The target is a tail assembly chaperone from Anaerofustis.

Target sequence: MLEINGKTYELKYTVGRIRMIEDTLGISLMATMVNANGMLSTSQLCNFIAFGLKENGKDYVDFNEGIKIADELLEKKGYANITTTVIEAIQRDCPFFFQAD

Starting minibinder sequence: SDREVIYRILKLKQKLSGGILSFLYNLIIIQASSMDKKELKELKKELKEDAEEFKKEGDKKAEKIYRKARKIVKKILKAK

The two are predicted to dock like this:
């Protein structure tokens, strides 16, 4: 649960949202995690947040609003905290991305 | 707190396997680099105690993960 400016949000990553992110950014989530020592660029991280943000009880946030919220989250909580939060949400929602052999 | 972020990363690493292992250690480096000396000394001690507990439980994977995290914290502490 994420709180920004008095509103509460959650990250929610359906398979469809992950596919949308990968298609939009031209990336593979798994290849990015493996090949770049797993470090998402700031731009990649902000896009993952923006596409995954839902206001509680509502639809996904508009993309431009999501990017503004993502910038705020990074400034307030830091790269490692927010990256961990995204990965935790992806693991919760799409565990097949991170399964062992 | 900064320590809690480190433990969240470690829990992910215990849970996950495969090619993201160095990625998660890089997140620990980033987070620990922002911590002060007092916090790092306490974290270093805690990670040792955790690793010894996992050793007693026979969890060799977790023991190795926590000992490596302690080595990372130790290196960062020396650089401060």
């Amino acid at each position: 649960m994420l709180e920004i400016n008095g509103k509460t949000y959650e990250l929610k990553y359906t398979v469809g949202r992950i596919r949308m992110i990968e298609d939009t950014l031209g990336i593979s989530l798994m290849a990015t995690m493996v090949n770049a020592n797993g470090m998402l660029s700031t731009s990649q991280l902000c896009n993952f947040i923006a596409f995954g943000l839902k206001e509680n009880g509502k639809d996904y946030v508009d993309f431009n609003e999501g990017i503004k919220i993502a910038d705020e989250l990074l400034e307030k909580k830091g790269y490692a905290n927010i990256t961990t939060t995204v990965i935790e949400a992806i693991q919760r929602d799409c565990p097949f991305f991170f399964q062992a052999d | 707190s900064d320590r809690e972020v480190i433990y969240r990363i470690l829990k992910l690493k215990q849970k996950l396997s495969g090619g993201i292992l160095s990625f998660l250690y890089n997140l620990i480096i980033i987070q620990a680099s922002s911590m002060d000396k007092k916090e790092l000394k306490e974290l270093k001690k805690e990670l040792k105690e955790d690793a010894e507990e996992f050793k007693k439980e026979g969890d060799k994977k977790a023991e190795k993960i926590y000992r490596k995290a302690r080595k990372i914290v130790k290196k960062i502490l020396k650089a401060k």

All structures and binding outcomes described here are computed predictions, not measurements.

The first mutant changes the binder's serine 17 to proline, at a loop position that only grazes the target's Gln99. Evaluated for its predicted effect on binding, the edit is favorable, and the mutant becomes the current lead. Pro17 rests against the target's Phe98 and Gln99, while the binder's Leu21 gains a backbone hydrogen bond to target Met33. Proline probably adds nonpolar contact while stiffening the loop.

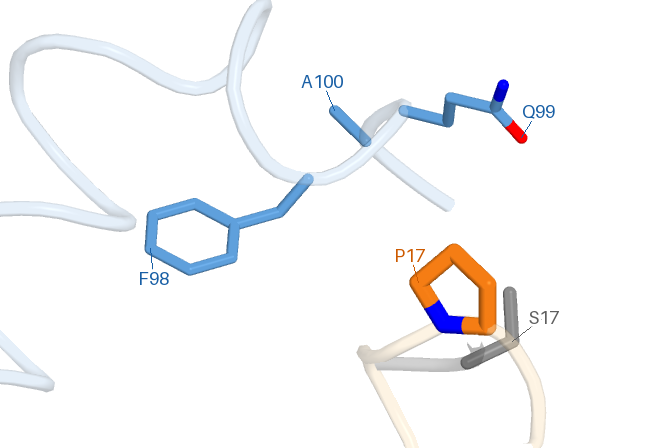
Serine 17 to proline near the target's Phe98, Gln99 and Ala100, with the old side chain gray, the new one orange and target residues blue. Here and below, any dashes link polar atoms that lie close in one sampled model; the discussion ignores those that don't recur across predictions.

The next mutant combines leucine 16 to proline with phenylalanine 23 to leucine. Loop residue Leu16 touches the target's Phe98, and Phe23, in the second helix, touches its Gly38, Met39 and Ile87. Grafting these edits onto the current lead is predicted to loosen its grip greatly. Pro16 still meets Phe98, but Leu23 keeps only Gly38, and the backbone bond to Met33 disappears. Lost packing or a distorted loop could be responsible.

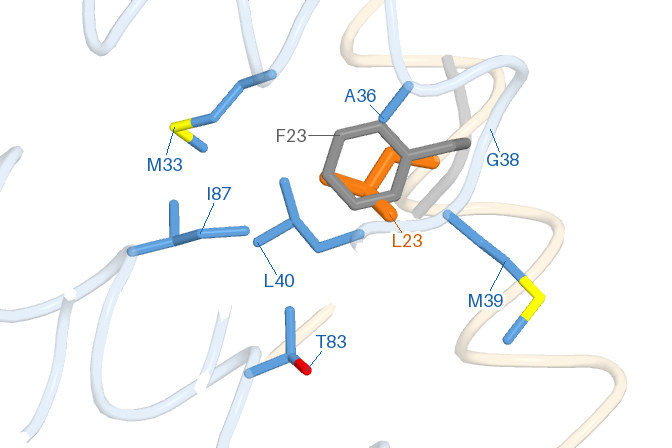
Phenylalanine 23 to leucine, with target residues including Met33, Gly38, Met39 and Ile87.

Valine 5 to glutamine and lysine 15 to asparagine both alter the first helix, where Val5 lies against the target's Asn81 and Lys15 brushes its Gln91. Under these edits, predicted affinity goes down. Gln5 hydrogen-bonds to target Thr84 and Asn15 makes a backbone hydrogen bond with Gln91, but the binder's Ile9 loses its contact with Thr84. The new bonds may not repay the lost packing.

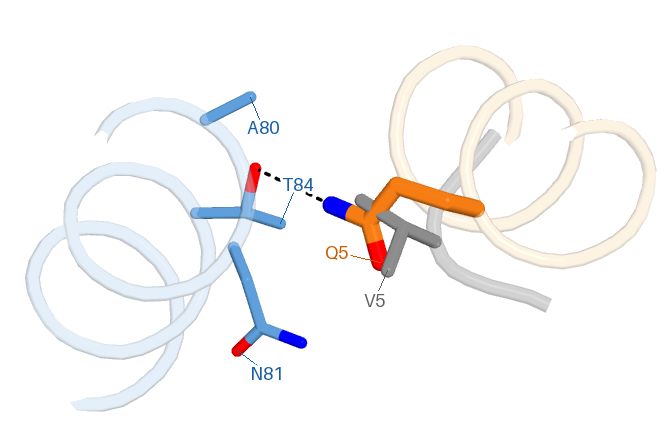
Valine 5 to glutamine beside the target's Ala80, Asn81 and Thr84.

Glycine 19 to lysine affects a loop residue that scarcely reaches the target's Val34. What this does to modelled binding is leave it about as is, and the edit is not kept. Lys19 only skims the target's Met33 and Val34, probably too lightly to matter.

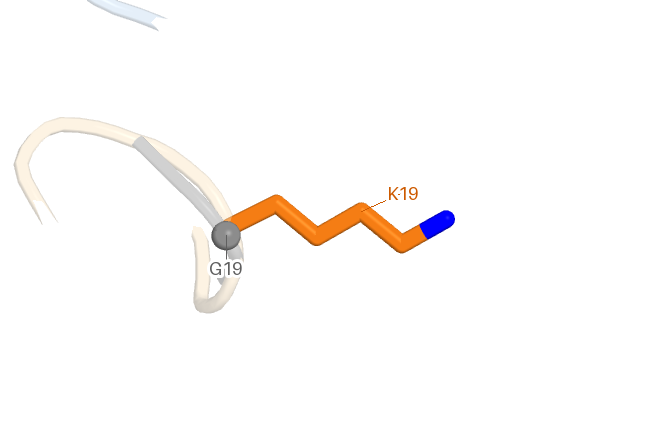
Glycine 19 to lysine, with no target residue close enough to draw.

Lysine 15 to arginine is paired with leucine 21 to isoleucine. Lys15 brushes target Gln91, while Leu21, in the second helix, touches the target's Met33 and Ile87 and shares a backbone bond with Met33. This mutant is expected to be about as able to bind as the current lead, which stays. Arg15 hydrogen-bonds to Gln91, and Ile21 adds target Phe98 to the existing contacts. Both edits conserve side-chain character, which may explain the small effect.

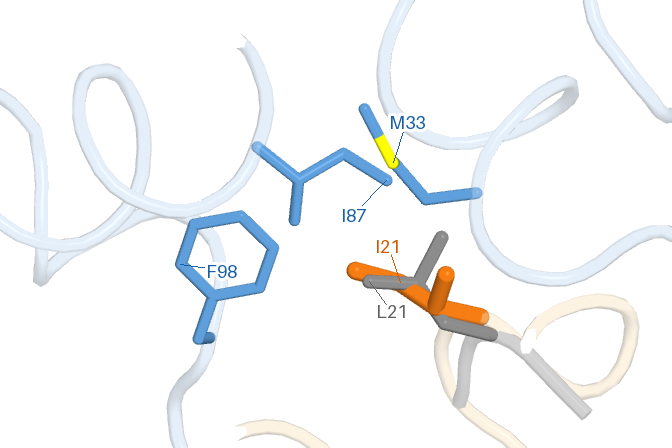
Leucine 21 to isoleucine among the target's Met33, Ile87 and Phe98.

Leucine 12 to aspartate replaces a first-helix side chain that sits against the target's Ile87 and Glu88. The computed verdict on binding is strongly unfavorable. The mutant has no reliably predicted placement on the target. A carboxylate here would plausibly remove hydrophobic cover from Ile87 and repel Glu88.

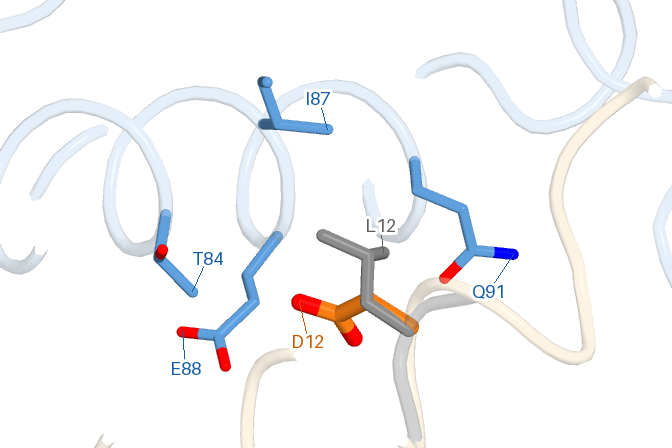
Leucine 12 to aspartate, laid onto the earlier design's pose, with the target's Thr84, Ile87, Glu88 and Gln91.

Lysine 15 to asparagine now accompanies leucine 21 to isoleucine, again at the residues that brush target Gln91 and touch target Met33 and Ile87, respectively. Adding them leaves the predicted grip essentially unchanged, and neither is kept. Asn15 stays at the fringe of Gln91, while Ile21 gains target Phe98 but lacks the backbone bond. Since Asn15 is tolerated here, Gln5 seems the likelier cause of the earlier decline.

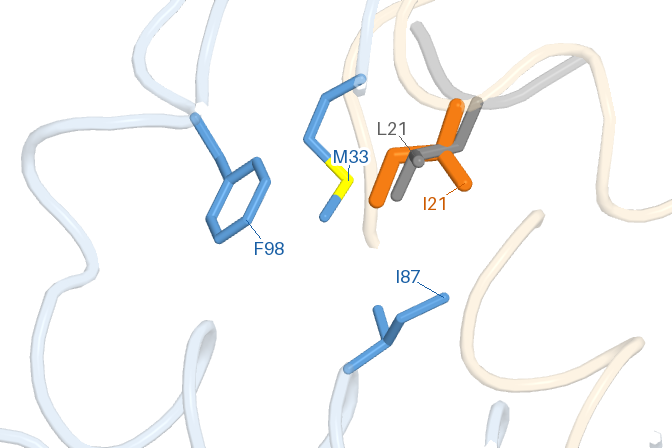
Leucine 21 to isoleucine, with the target's Met33, Ile87 and Phe98.

Another mutant joins glutamate 4 to aspartate with glycine 19 to lysine. Glu4, in the first helix, has no lasting target contact, and Gly19 grazes target Val34. With this pair, modelled affinity goes up, and both edits enter the current lead. Asp4 remains out of contact, and Lys19 again only skims the surface. Lys19 alone was neutral, which points to Asp4 or the combination, but the contacts offer no explanation.

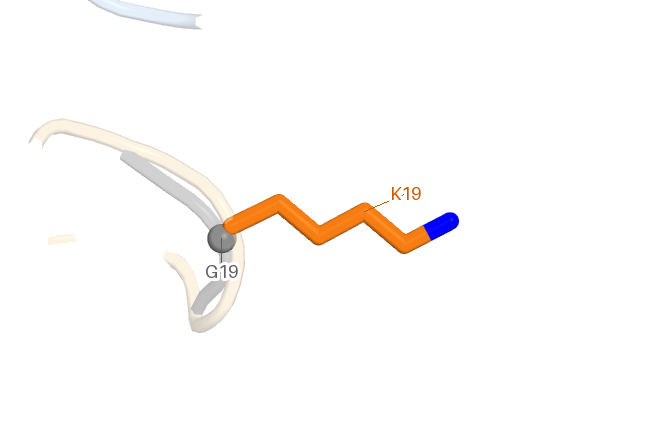
Glycine 19 to lysine, without any target residue in drawing range.

Glycine 18 to arginine and aspartate 59 to asparagine change loop residues that make no steady contact with the target. Their predicted effect is to strengthen binding, and both are carried forward. Neither new side chain settles on the target. Nearby, the binder's Leu16 gains target Gln91, and its Phe23 trades target Met39 for Met33. A shift in the loop or the more positive overall charge might help, though the edits cannot be judged separately.

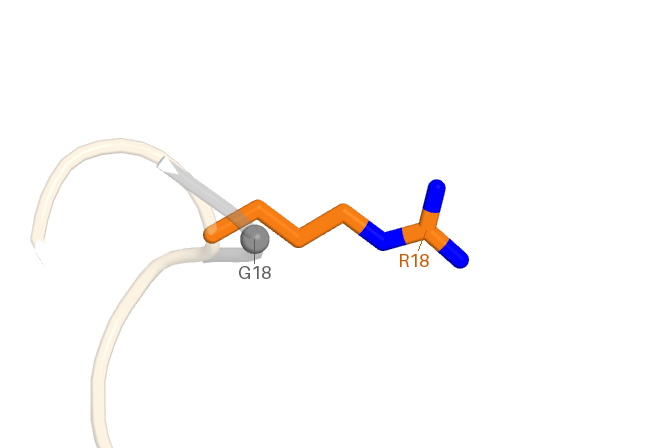
Glycine 18 to arginine, with no target residue near enough to show.

Glutamine 31 to phenylalanine falls in the second helix, where Gln31 lightly touches the target's Ala80 and Asn81. The mutant is predicted to be far less able to bind. Phe31 presses against both residues, but the binder's Leu16, Lys19 and Phe23 lose contacts with target Gln91, Val34 and Met33, respectively. The bulky ring may tilt the binder away from the other end of the site.

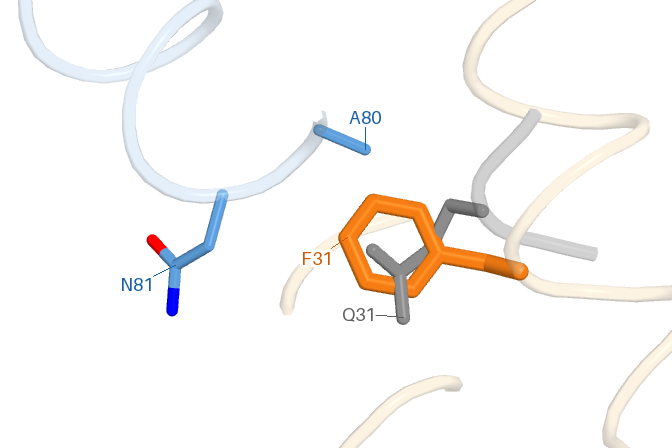
Glutamine 31 to phenylalanine beside the target's Ala80 and Asn81.

Leucine 16 to phenylalanine enlarges the loop residue touching the target's Gln91 and Phe98. Assessed for its effect on binding, the edit is predicted to be highly unfavorable. Phe16 keeps those partners and also reaches target Met33 and Ile87, so the contacts do not account for the loss. The ring may fit poorly among its present neighbors.

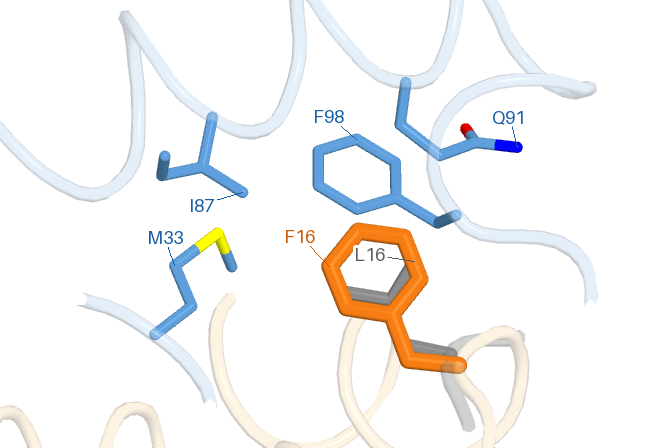
Leucine 16 to phenylalanine amid the target's Met33, Ile87, Gln91 and Phe98.

Phenylalanine 23 to leucine is next made alone. In the current lead, Phe23 spans the target's Met33, Gly38, Thr83 and Ile87. Introducing the edit loosens the modelled grip sharply. Leu23 keeps Gly38 and Ile87 and picks up target Met39, but gives up Met33 and Thr83. Leucine seems too small to fill this largely nonpolar patch, which could also explain the earlier result with Pro16.

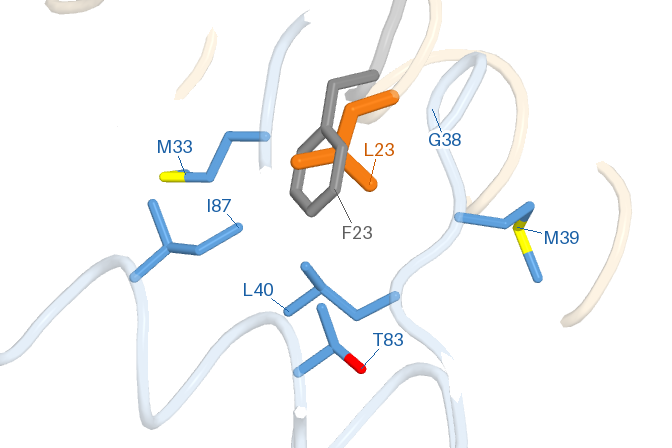
Phenylalanine 23 to leucine, with target residues including Met33, Met39, Thr83 and Ile87.

Leucine 16 to phenylalanine is then combined with serine 22 to tyrosine. Leu16 touches target Gln91 and Phe98, and Ser22, in the second helix, just reaches target Ala36. Under these edits, predicted affinity falls steeply. No dependable bound arrangement emerges. Phe16 alone was already costly, so the contribution of Tyr22 is unclear.

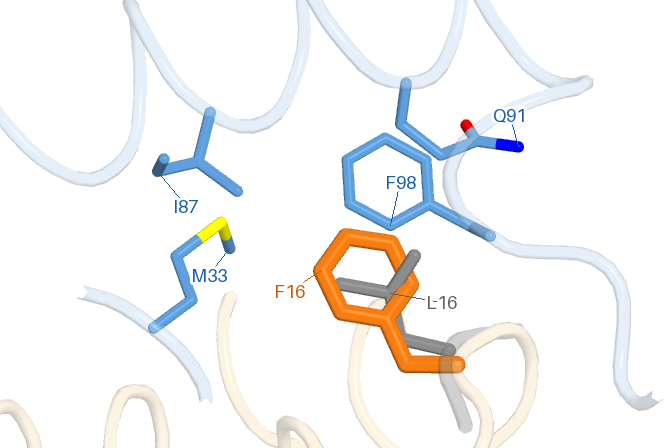
Leucine 16 to phenylalanine, shown with the target's Met33, Ile87, Gln91 and Phe98.

A further mutant couples leucine 16 to phenylalanine with leucine 24 to phenylalanine. Leu16 has the same partners as before, and Leu24, in the second helix, has no stable target contact. What the pair does to predicted binding is strengthen it, and this mutant becomes the current lead. Both rings lie against the target's Met33 and Ile87, with Phe16 also covering its Gln91 and Phe98. Phe24 evidently offsets the cost of Phe16, perhaps by completing a hydrophobic cluster, although it is not tested alone.

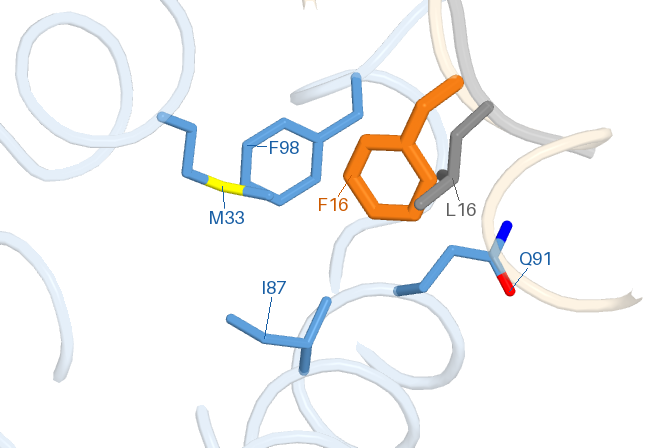
Leucine 16 to phenylalanine next to the target's Met33, Ile87, Gln91 and Phe98.

Isoleucine 9 to threonine comes with aspartate 36 to threonine. Ile9, in the first helix, rests on the target's Thr84, whereas loop residue Asp36 has no regular target partner. This mutant is expected to be much less able to bind. Its position on the target is uncertain. Making residue 9 smaller and more polar is a plausible cause, but an effect of Thr36 on the fold cannot be excluded.

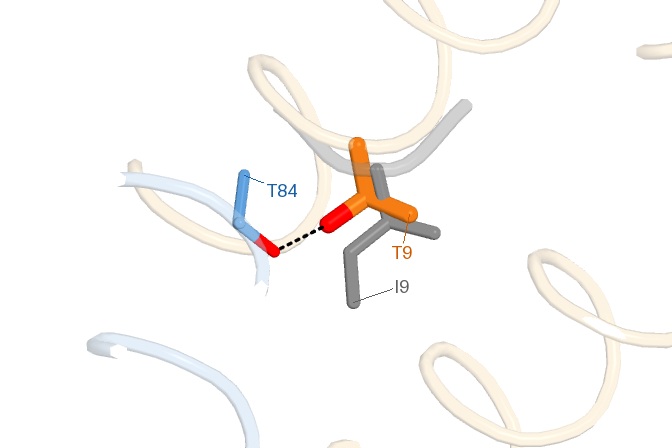
Isoleucine 9 to threonine beside the target's Thr84.

Arginine 8 to glutamate reverses a charge in the first helix. Arg8 hydrogen-bonds to the target's Asn81 and Thr85, leans on its Thr84 and forms a salt bridge with its Glu88. The predicted effect on binding is very unfavorable. Glu8 loses these interactions and lies near Glu88, presumably turning attraction into repulsion.

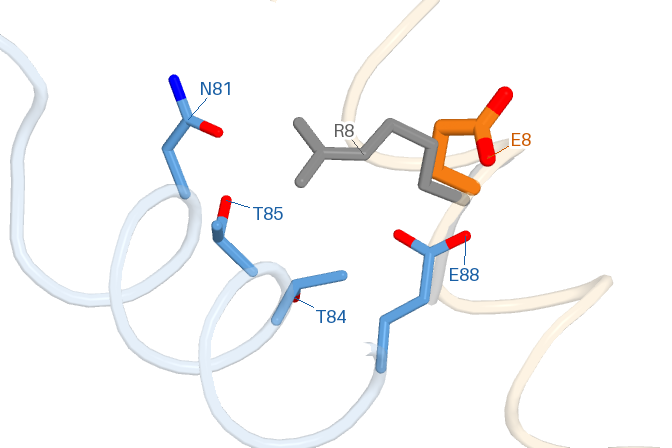
Arginine 8 to glutamate, with the target's Asn81, Thr84, Thr85 and Glu88.

Phenylalanine 16 to leucine and proline 17 to serine restore the starting residues at these loop positions. Phe16 touches the target's Met33, Ile87, Gln91 and Phe98, and Pro17 touches its Phe98 and Gln99. Grafting the pair onto the current lead greatly loosens its computed grip. Leu16 retains only Phe98, and Ser17 merely skirts the target's last residues. Lost packing and a more flexible loop may both contribute.

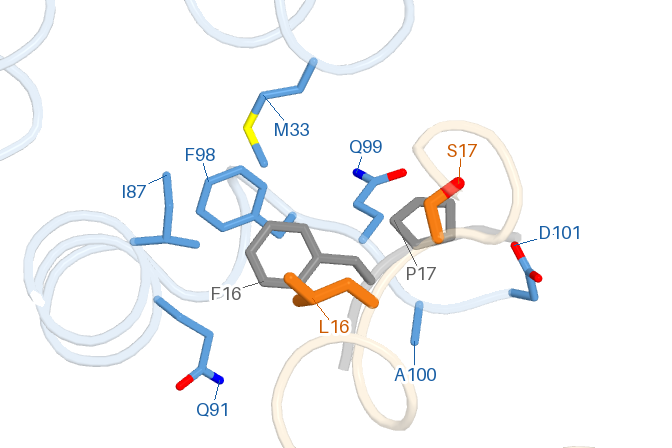
Phenylalanine 16 to leucine and proline 17 to serine, with target residues including Met33, Ile87, Phe98 and Gln99.

Isoleucine 28 to valine trims a second-helix residue that has no persistent target contact. Under this edit, predicted affinity rises, and it joins the current lead. Val28 also stays off the target, so the contacts leave the gain unexplained.

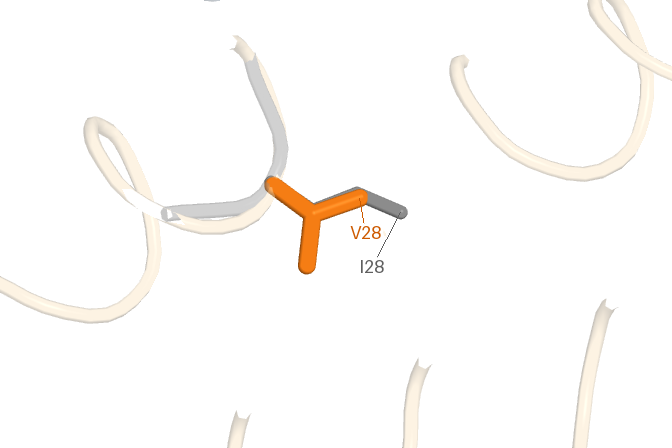
Isoleucine 28 to valine, with no target residue close enough to appear.

Isoleucine 30 to alanine shortens a second-helix side chain lying against the target's Met39 and Tyr79. Its modelled effect is to weaken binding. Ala30 only brushes target Ala80, and the binder's Pro17 loses target Phe98. A methyl group is probably too short to cover the methionine and the aromatic ring.

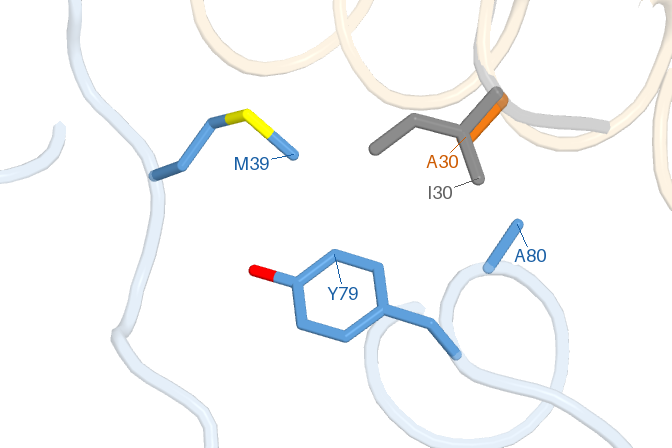
Isoleucine 30 to alanine near the target's Met39, Tyr79 and Ala80.

The best design overall carries Asp4, Phe16, Pro17, Arg18, Lys19, Phe24, Val28 and Asn59. It is predicted to bind far better than the starting design, with a confidently modelled interface.

Final sequence: SDRDVIYRILKLKQKFPRKILSFFYNLVIIQASSMDKKELKELKKELKEDAEEFKKEGNKKAEKIYRKARKIVKKILKAK

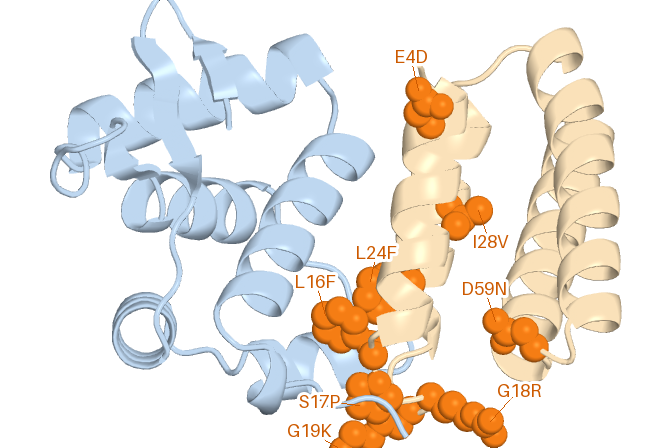
The final complex, with the target pale blue, the binder pale orange and the side chains that differ from the start as orange spheres.

For this target, the predictions favor broad hydrophobic cover of its Met33, Ile87 and Phe98. The binder supplies this through Phe23, Pro17, Leu12 and the pair Phe16 and Phe24. Its Ile30 extends the cover to the target's Met39 and Tyr79, while Val5 and Ile9 provide nonpolar packing near target Asn81 and Thr84. The main polar anchor appears to be the binder's Arg8, facing target Glu88. In the final model, Arg18 also forms a salt bridge with target Asp101, though its value is not isolated.

Binder positions 15 and 21 tolerate the modest changes tried. The predictions disfavor acidic residues at 8 or 12, smaller side chains at 23 or 30, phenylalanine at 31, and Phe16 without Phe24. Less certainly, they also disfavor polar replacements at 5 or 9.